The target was a DUF3795 domain-containing protein with the sequence: MEEALIAPCGMNCSLCINYQSMKEDLKKKGFRRQYCPGCIPRGENCTHMGDQCELLAKGSVRFCFECKAFPCKRLKALDKRYRTKYHMSMIENLEFIRDNSIDLFLKKEEEKWRCPECGGVICCHNGLCLNCNLDTLRKNKKYRWNEE

The starting design was an 82-residue minibinder with the sequence: MSEEERRKEELRRLIAEAAAELLNAYPHAIHDDDEVQELLYLADRAEKLSLRMLERVYERLAEAVEEKKREYERELEEAGGQ

Predicted structure:
């Protein structure tokens, strides 16, 4: 996992279905989904937070814990969505990075989200590993695929 | 430029604007909305779409923008610790 994939809001973009779909180029296989290279590689700090946060819009902070208002209302809302739906806490991620280091965080994330079958990265949005579970992803009626 | 071609160009611009708003303002609200994700996929292919498809994609994207705005506002209120 690369440091640049950790968003200022504490999102680990390497776990995102849109990032993983881009990395495996699933549009070539008919997957109807928009690609995302991650917030930092896209050239914006955190798009969810950035429209309402001057510090993020200007690139003045690398992580939201550098802000005196941490954790703000926008971050708390995002954190609650991810804690309840995707087994990830933005605030816990940010606190771990602040209190330890980004390098230790990345090592912990690689272990936490490692597929036990092949060592690939599990997607937080669906709990699947693309290396092992591509057929499951194709058969899931939730997702939209080209027929031919 | 024909009237149809001028309207297609206008719709492509409107589609790009709506898609950018969803991706930039509400990215975390659209991961698990597969209709929106399909609409964003189609927006990326707007040069290849018929006039009828462009109209439908824009209509649905504009509706999605309003829906995600309301959803986000509700989530902010809940996180405020009312």
């Amino acid at each position: 996992m690369e440091e640049a994939l950790i968003a200022p809001c504490g999102m680990n973009c390497s776990l995102c279905i849109n990032y993983q779909s881009m990395k495996e180029d699933l549009k070539k296989k008919g997957f109807r989904r928009q690609y995302c290279p991650g917030c930092i590689p896209r050239g914006e700090n955190c798009t969810h937070m950035g429209d309402q946060c001057e510090l993020l819009a200007k690139g003045s902070v690398r992580f939201c814990f550098e802000c005196k208002a941490f954790p703000c209302k926008r971050l708390k809302a995002l954190d609650k969505r991810y804690r309840t739906k995707y087994h990830m806490s933005m605030i816990e991620n940010l606190e771990f990075i602040r209190d330890n280091s980004i390098d230790l965080f990345l090592k912990k994330e690689e272990e936490k989200w490692r597929c036990p079958e092949c060592g690939g990265v599990i997607c937080c949005h669906n709990g699947l590993c693309l290396n092992c579970n591509l057929d499951t992803l194709r058969k899931n009626k939730k997702y939209r695929w080209n027929e031919e | 430029m024909s009237e149809e071609e001028r309207r297609k160009e206008e719709l492509r611009r409107l589609i790009a604007e709506a898609a950018a708003e969803l991706l930039n303002a509400y990215p975390h609200a659209i991961h698990d909305d597969d209709e929106v994700q399909e609409l964003l996929y189609l927006a990326d292919r707007a040069e290849k779409l018929s006039l009828r498809m462009l109209e439908r994609v824009y209509e649905r994207l504009a509706e999605a923008v309003e829906e995600k705005k309301r959803e986000y506002e509700r989530e902010l209120e809940e996180a405020g610790g009312q």

Every structure and outcome came from computational prediction, and none from an assay.

The first variant, p.Pro27His, replaced a proline in helix 1 of the binder that rested against target Thr47 and His48. Carrying it, the binder was predicted to be severely impaired in binding relative to the starting design, which remained the current lead. The variant could not be placed reliably on the target, so its contacts were unknown. A bulky, polar ring may have been a poor fit here.

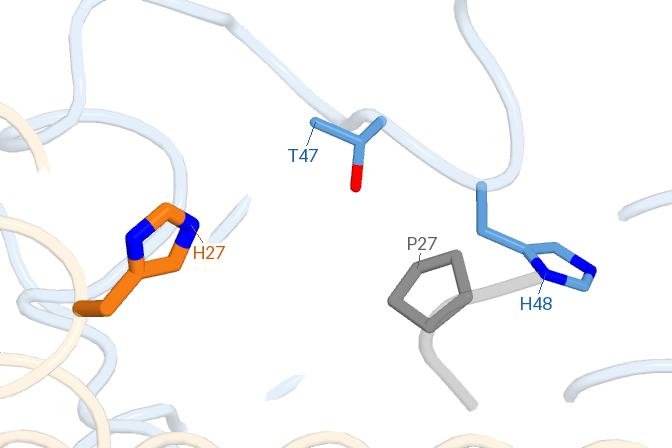
The p.Pro27His variant laid onto the earlier pose, with the old side chain in gray, the new one in orange and target Thr47 and His48 in blue. Each close-up shows one of several predicted models, with close polar atoms joined by dashes; the discussion ignores those that don't recur across predictions.

The neighbouring substitution p.Tyr26Leu changed a helix 1 tyrosine that had no persistent contact with the target. It left the design about equally good in predicted binding and was not kept. Leucine found no stable partner either, suggesting that the interface made little use of this side chain.

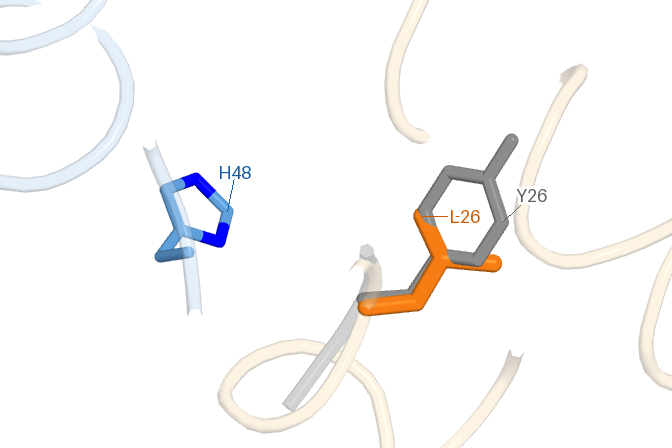
The p.Tyr26Leu substitution, shown with target His48.

With p.Pro27Ile, the binder proline lying against target Thr47 and His48 became a branched aliphatic residue. This mutant was expected to bind more avidly than the starting design and became the current lead. Ile27 only grazed target Arg42, while hydrogen bonds were lost from binder Asp32 to target Tyr86 and from binder Gln37 to the backbone of target Gln34. These contacts did not explain the gain, although removing the proline ring may have freed the backbone while keeping the position nonpolar.

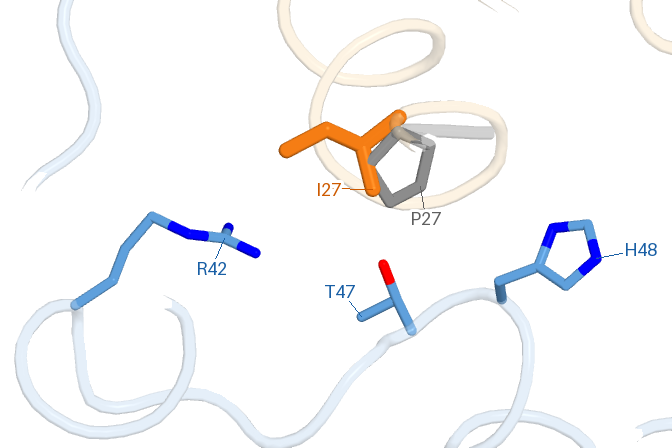
The p.Pro27Ile substitution with target Arg42, Thr47 and His48.

In the binder loop after helix 1, p.Asp32Ala removed a carboxylate that now formed a salt bridge with target Lys85 and lay against target Tyr86. According to the structural model, the substitution greatly decreased binding, and it was dropped. Ala32 touched target Tyr86 and His125, and binder His31 gained contact with target Cys16. This packing probably could not compensate for losing an acidic, hydrogen-bonding group in basic surroundings.

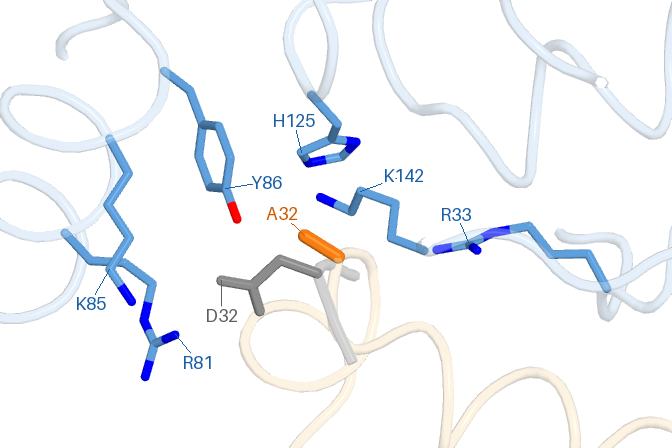
The p.Asp32Ala substitution amid target residues including Lys85, Tyr86 and His125.

The p.Leu42Phe variant enlarged a helix 2 leucine that made no lasting contact with the target. With phenylalanine there, the binder was improved in predicted binding, and the substitution joined p.Pro27Ile in the current lead. Phe42 settled against target Arg32, while binder His31 gained contact with target Cys16 and a hydrogen bond to target Tyr82. Aromatic rings pair well with arginine, so the larger side chain plausibly extended the interface.

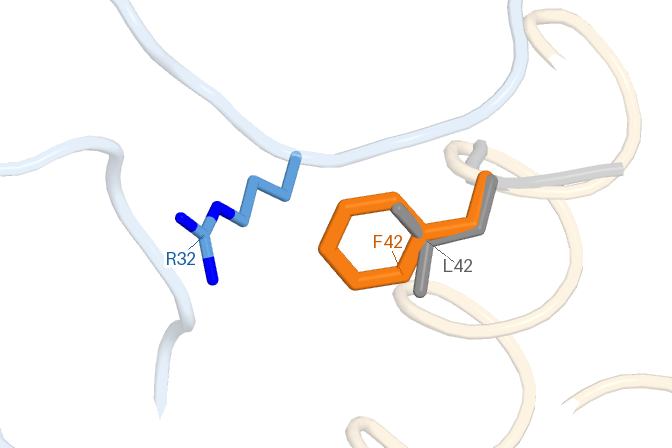
The p.Leu42Phe substitution beside target Arg32.

Also in helix 2, p.Gln37Asn shortened a glutamine that hydrogen-bonded to target Asn18 and leaned on target Arg33. It left the design a much weaker predicted binder, and glutamine was retained. No dependable bound arrangement emerged. Because asparagine keeps the amide but is one methylene shorter, the result suggested that reach mattered here.

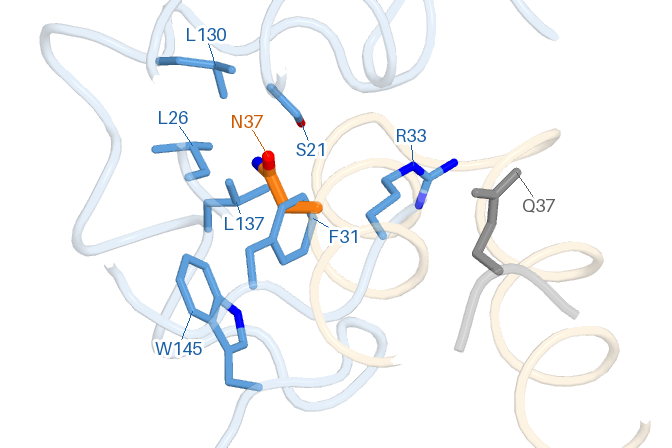
The p.Gln37Asn variant laid onto the earlier pose, with target residues including Ser21, Phe31 and Arg33.

The p.Glu38Ile substitution replaced a helix 2 glutamate that lay against target Arg32 and Arg144 and formed salt bridges with both. The mutant was expected to bind far less avidly than the current lead and was set aside. Its position on the target was too uncertain to assign contacts. Loss of the charge pairing was a likely cause, perhaps compounded by placing a β-branched residue in a helix.

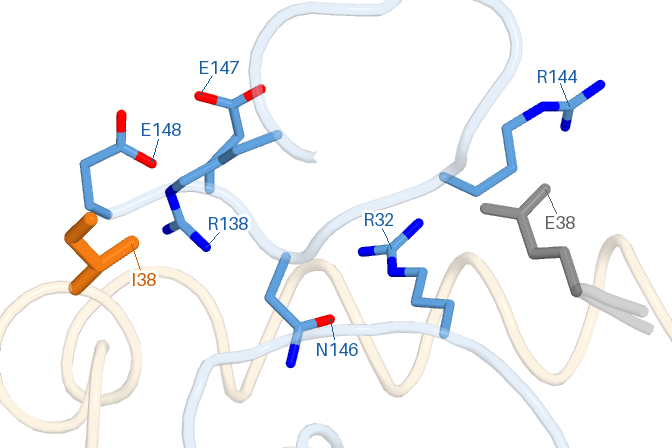
The p.Glu38Ile variant superimposed on the earlier pose, with target residues including Arg32 and Arg144.

In helix 3, p.Leu76Gln put an amide in place of a leucine that nestled against target Lys73 and Arg74. In the model, this sharply decreased binding, and the current lead stood. The complex was not predicted with enough confidence to describe new contacts. Leucine may have covered the aliphatic stems of those basic residues, a role less suited to polar glutamine.

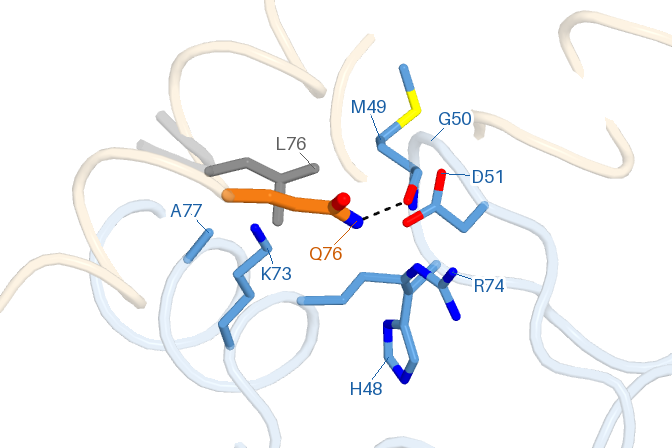
The p.Leu76Gln substitution with target residues including Lys73, Arg74 and Ala77.

The p.Tyr41Val variant altered a helix 2 tyrosine that contacted target Lys27, Arg32 and Arg33 and hydrogen-bonded to target Asn146. Carrying valine, the binder was impaired in predicted binding, so tyrosine stayed. Val41 still met both arginines but reached neither Lys27 nor Asn146, and binder Phe42 lost its contact with target Arg32. The small side chain apparently could not replace the broad ring and its hydroxyl.

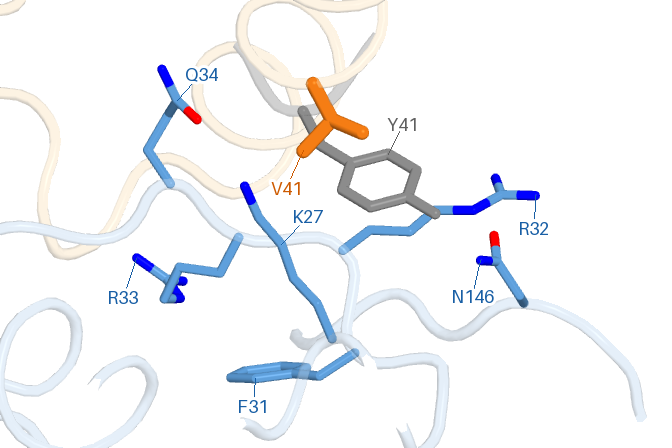
The p.Tyr41Val substitution with target residues including Lys27, Arg32, Arg33 and Asn146.

Back in the loop, p.Ile30Asp introduced a charge at an isoleucine that only brushed target Arg33. It left the design a far weaker binder in the prediction and was rejected. Asp30 made marginal contact with target Tyr86, and binder His31 lost its hydrogen bond to target Tyr82. Binder Asp34 traded its salt bridge with target Arg33 for one with Arg144 and no longer rested on target Lys142. Isoleucine may therefore have served mainly to hold the loop in shape.

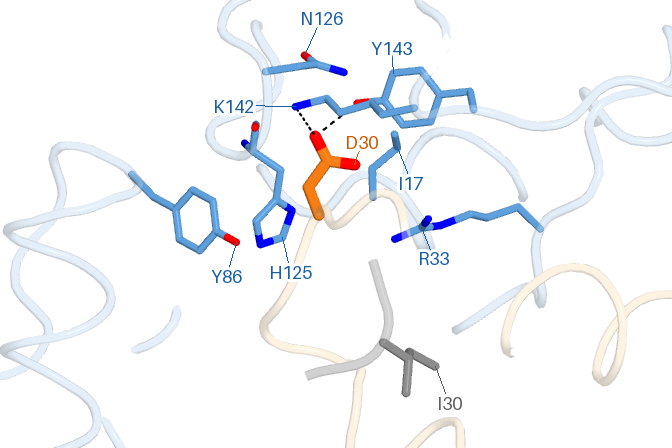
The p.Ile30Asp substitution, with the old binder laid onto the new pose and target residues including Arg33, Tyr86 and Lys142.

The p.Leu40Ser substitution placed a small hydroxyl-bearing residue in helix 2, where leucine lightly touched target Gln34. This mutant was expected to bind much less avidly than the current lead and was not carried forward. Ser40 sat against Gln34, but binder Asp34 lost its salt bridge with target Arg33 and its contact with target Tyr143, and binder Asn24 parted from target Thr47. The cost seemed indirect, and the local contact did not account for it.

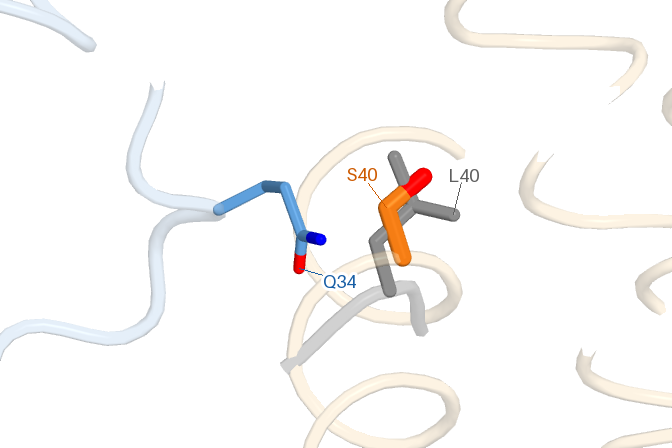
The p.Leu40Ser substitution beside target Gln34.

With p.Glu35Trp, a large aromatic residue replaced a helix 2 glutamate that skimmed target Arg144. According to the structural model, binding was essentially unaffected, and the current lead was kept. Trp35 engaged Arg144 just as faintly, consistent with a peripheral position. In the binder loop, His31 lost its contacts with target Cys16 and Tyr82, while Asp32 exchanged target Lys85 for Tyr86 and Lys142, shifts that may have offset one another.

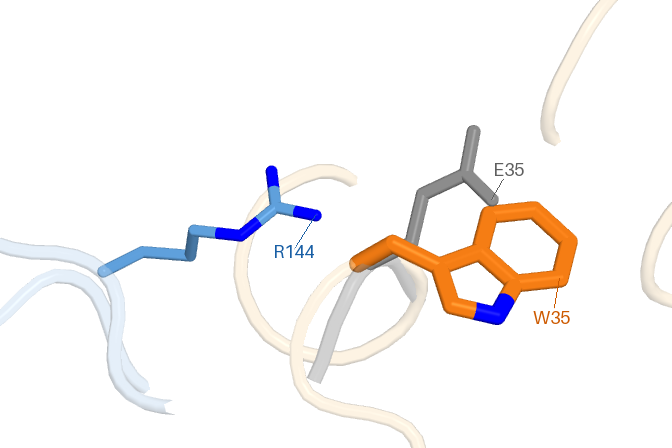
The p.Glu35Trp substitution beside target Arg144.

The p.Glu38Leu variant returned to the helix 2 glutamate that bridged target Arg32 and Arg144. Bearing leucine, the binder was predicted to be impaired relative to the current lead, and glutamate was again retained. Leu38 lay against both arginines without pairing with their charges, and salt bridges from binder Asp32 to target Lys85 and from binder Asp34 to target Arg33 also disappeared. Packing alone thus seemed insufficient. The penalty was milder than with isoleucine, possibly because leucine fits a helix more readily.

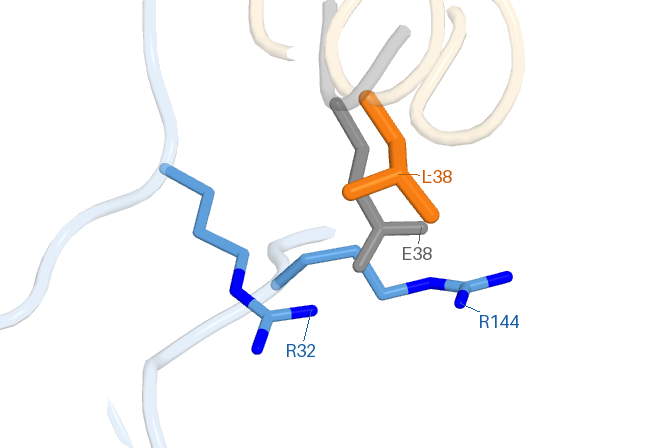
The p.Glu38Leu substitution with target Arg32 and Arg144.

The p.Gln37Asp substitution put a short acid in place of the helix 2 glutamine that engaged target Asn18 and Arg33. It left the design a much weaker predicted binder and was discarded. No trustworthy placement on the target was obtained. Since asparagine had fared similarly, insufficient length was the simplest shared explanation, and a negative charge near Arg33 evidently offered no rescue.

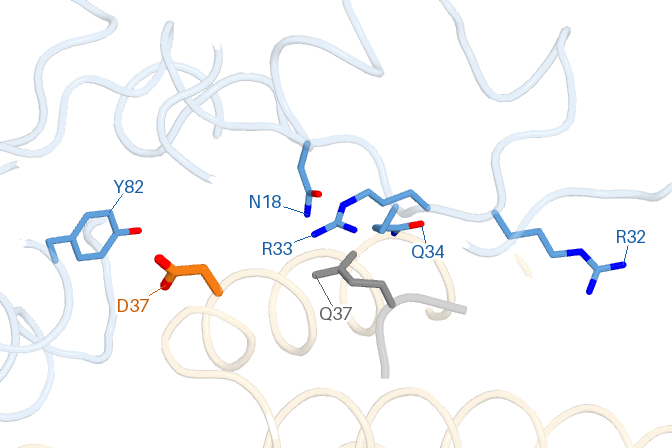
The p.Gln37Asp variant laid onto the earlier pose, with target residues including Asn18, Arg33 and Gln34.

At the end of helix 1, p.Ala29His enlarged an alanine that scarcely reached target Arg81. The mutant was expected to bind more avidly and became the current lead. His29 rested against Arg81, to which binder His28 gained a backbone hydrogen bond. Binder Asp32 gave up its salt bridge with target Lys85 for packing against target Tyr86 and a backbone hydrogen bond with target Lys142, while binder Tyr41 lost contact with target Arg33. The imidazole probably offered Arg81 a surface that a methyl group could not.

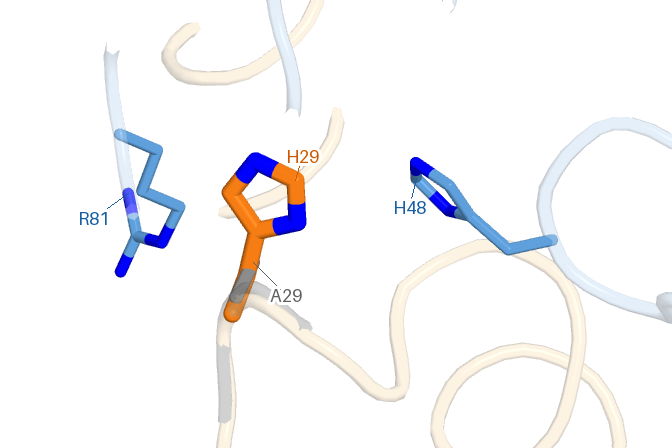
The p.Ala29His substitution with target His48 and Arg81.

The p.Asp44Asn variant neutralized a helix 2 aspartate that formed a salt bridge with target Lys27 and a hydrogen bond with target Gln34. In the structural model, binding was left about the same, and the substitution was not adopted. Asn44 kept the hydrogen bond without the salt bridge, and binder Phe42 lost contact with target Arg32. The charge at position 44 therefore appeared dispensable.

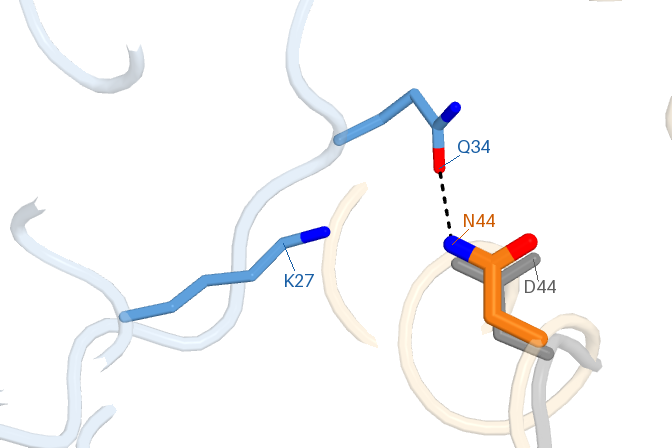
The p.Asp44Asn substitution with target Lys27 and Gln34.

The p.Leu40Thr substitution revisited the helix 2 leucine, which now lay against target Gln34 and made a backbone hydrogen bond with it. Carrying threonine, the binder was essentially unchanged in predicted binding, and leucine stayed. Thr40 preserved both interactions. Binder Asp32 regained its salt bridge with target Lys85, while hydrogen bonds from binder Leu23 to target Arg42 and from binder Gln37 to the target Gln34 backbone were lost. Threonine's extra methyl group may explain why it was tolerated where serine was not, although the two were tested in different leads.

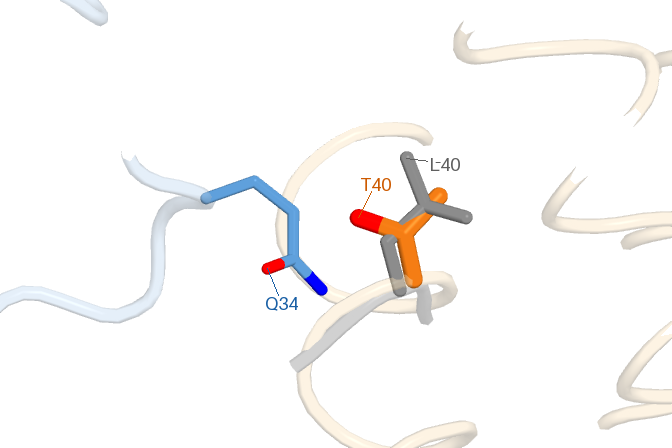
The p.Leu40Thr substitution beside target Gln34.

The best design overall carried p.Pro27Ile/p.Ala29His/p.Leu42Phe, had a confidently modelled interface and was predicted to bind far better than the starting design. Its sequence was: MSEEERRKEELRRLIAEAAAELLNAYIHHIHDDDEVQELLYFADRAEKLSLRMLERVYERLAEAVEEKKREYERELEEAGGQ

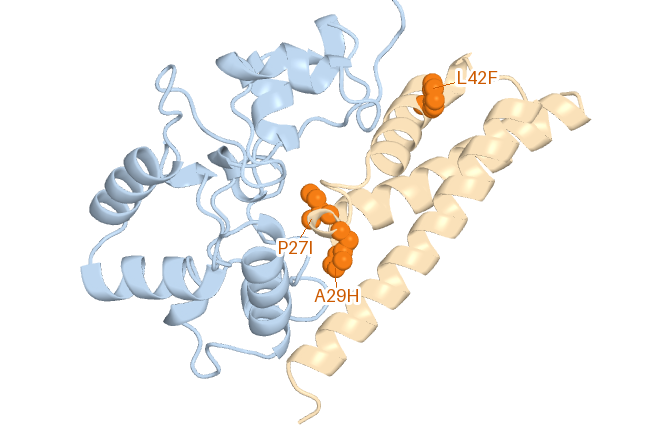
The whole final complex, with the target in pale blue, the binder in pale orange and the side chains of p.Pro27Ile/p.Ala29His/p.Leu42Phe as orange spheres.

Taken together, the predictions favored a binder that met this target's arginine- and lysine-rich surface with well-placed acids and aromatic rings. On binder helix 2, they favored the full length of Gln37, the charge of Glu38 between target Arg32 and Arg144, and the rings of Tyr41 and Phe42 against target Arg32. In helix 1 and the loop, they preferred aliphatic residues at positions 27 and 30, histidine at 29 against target Arg81, and aspartate at 32. In helix 3, nonpolar Leu76 was preferred beside target Arg74. Binder His28, His31 and Asp34 also made extensive contacts, and binder Glu71 and Glu75 paired with target Arg81, but none of these was tested by substitution.

Binder positions 26, 35 and 44 each tolerated the one alternative tried, and position 40 accepted threonine but not serine. The predictions argued against shortening Gln37 or Tyr41, replacing Asp32 or Glu38 with nonpolar residues, and placing polar side chains at binder positions 27, 30 and 76.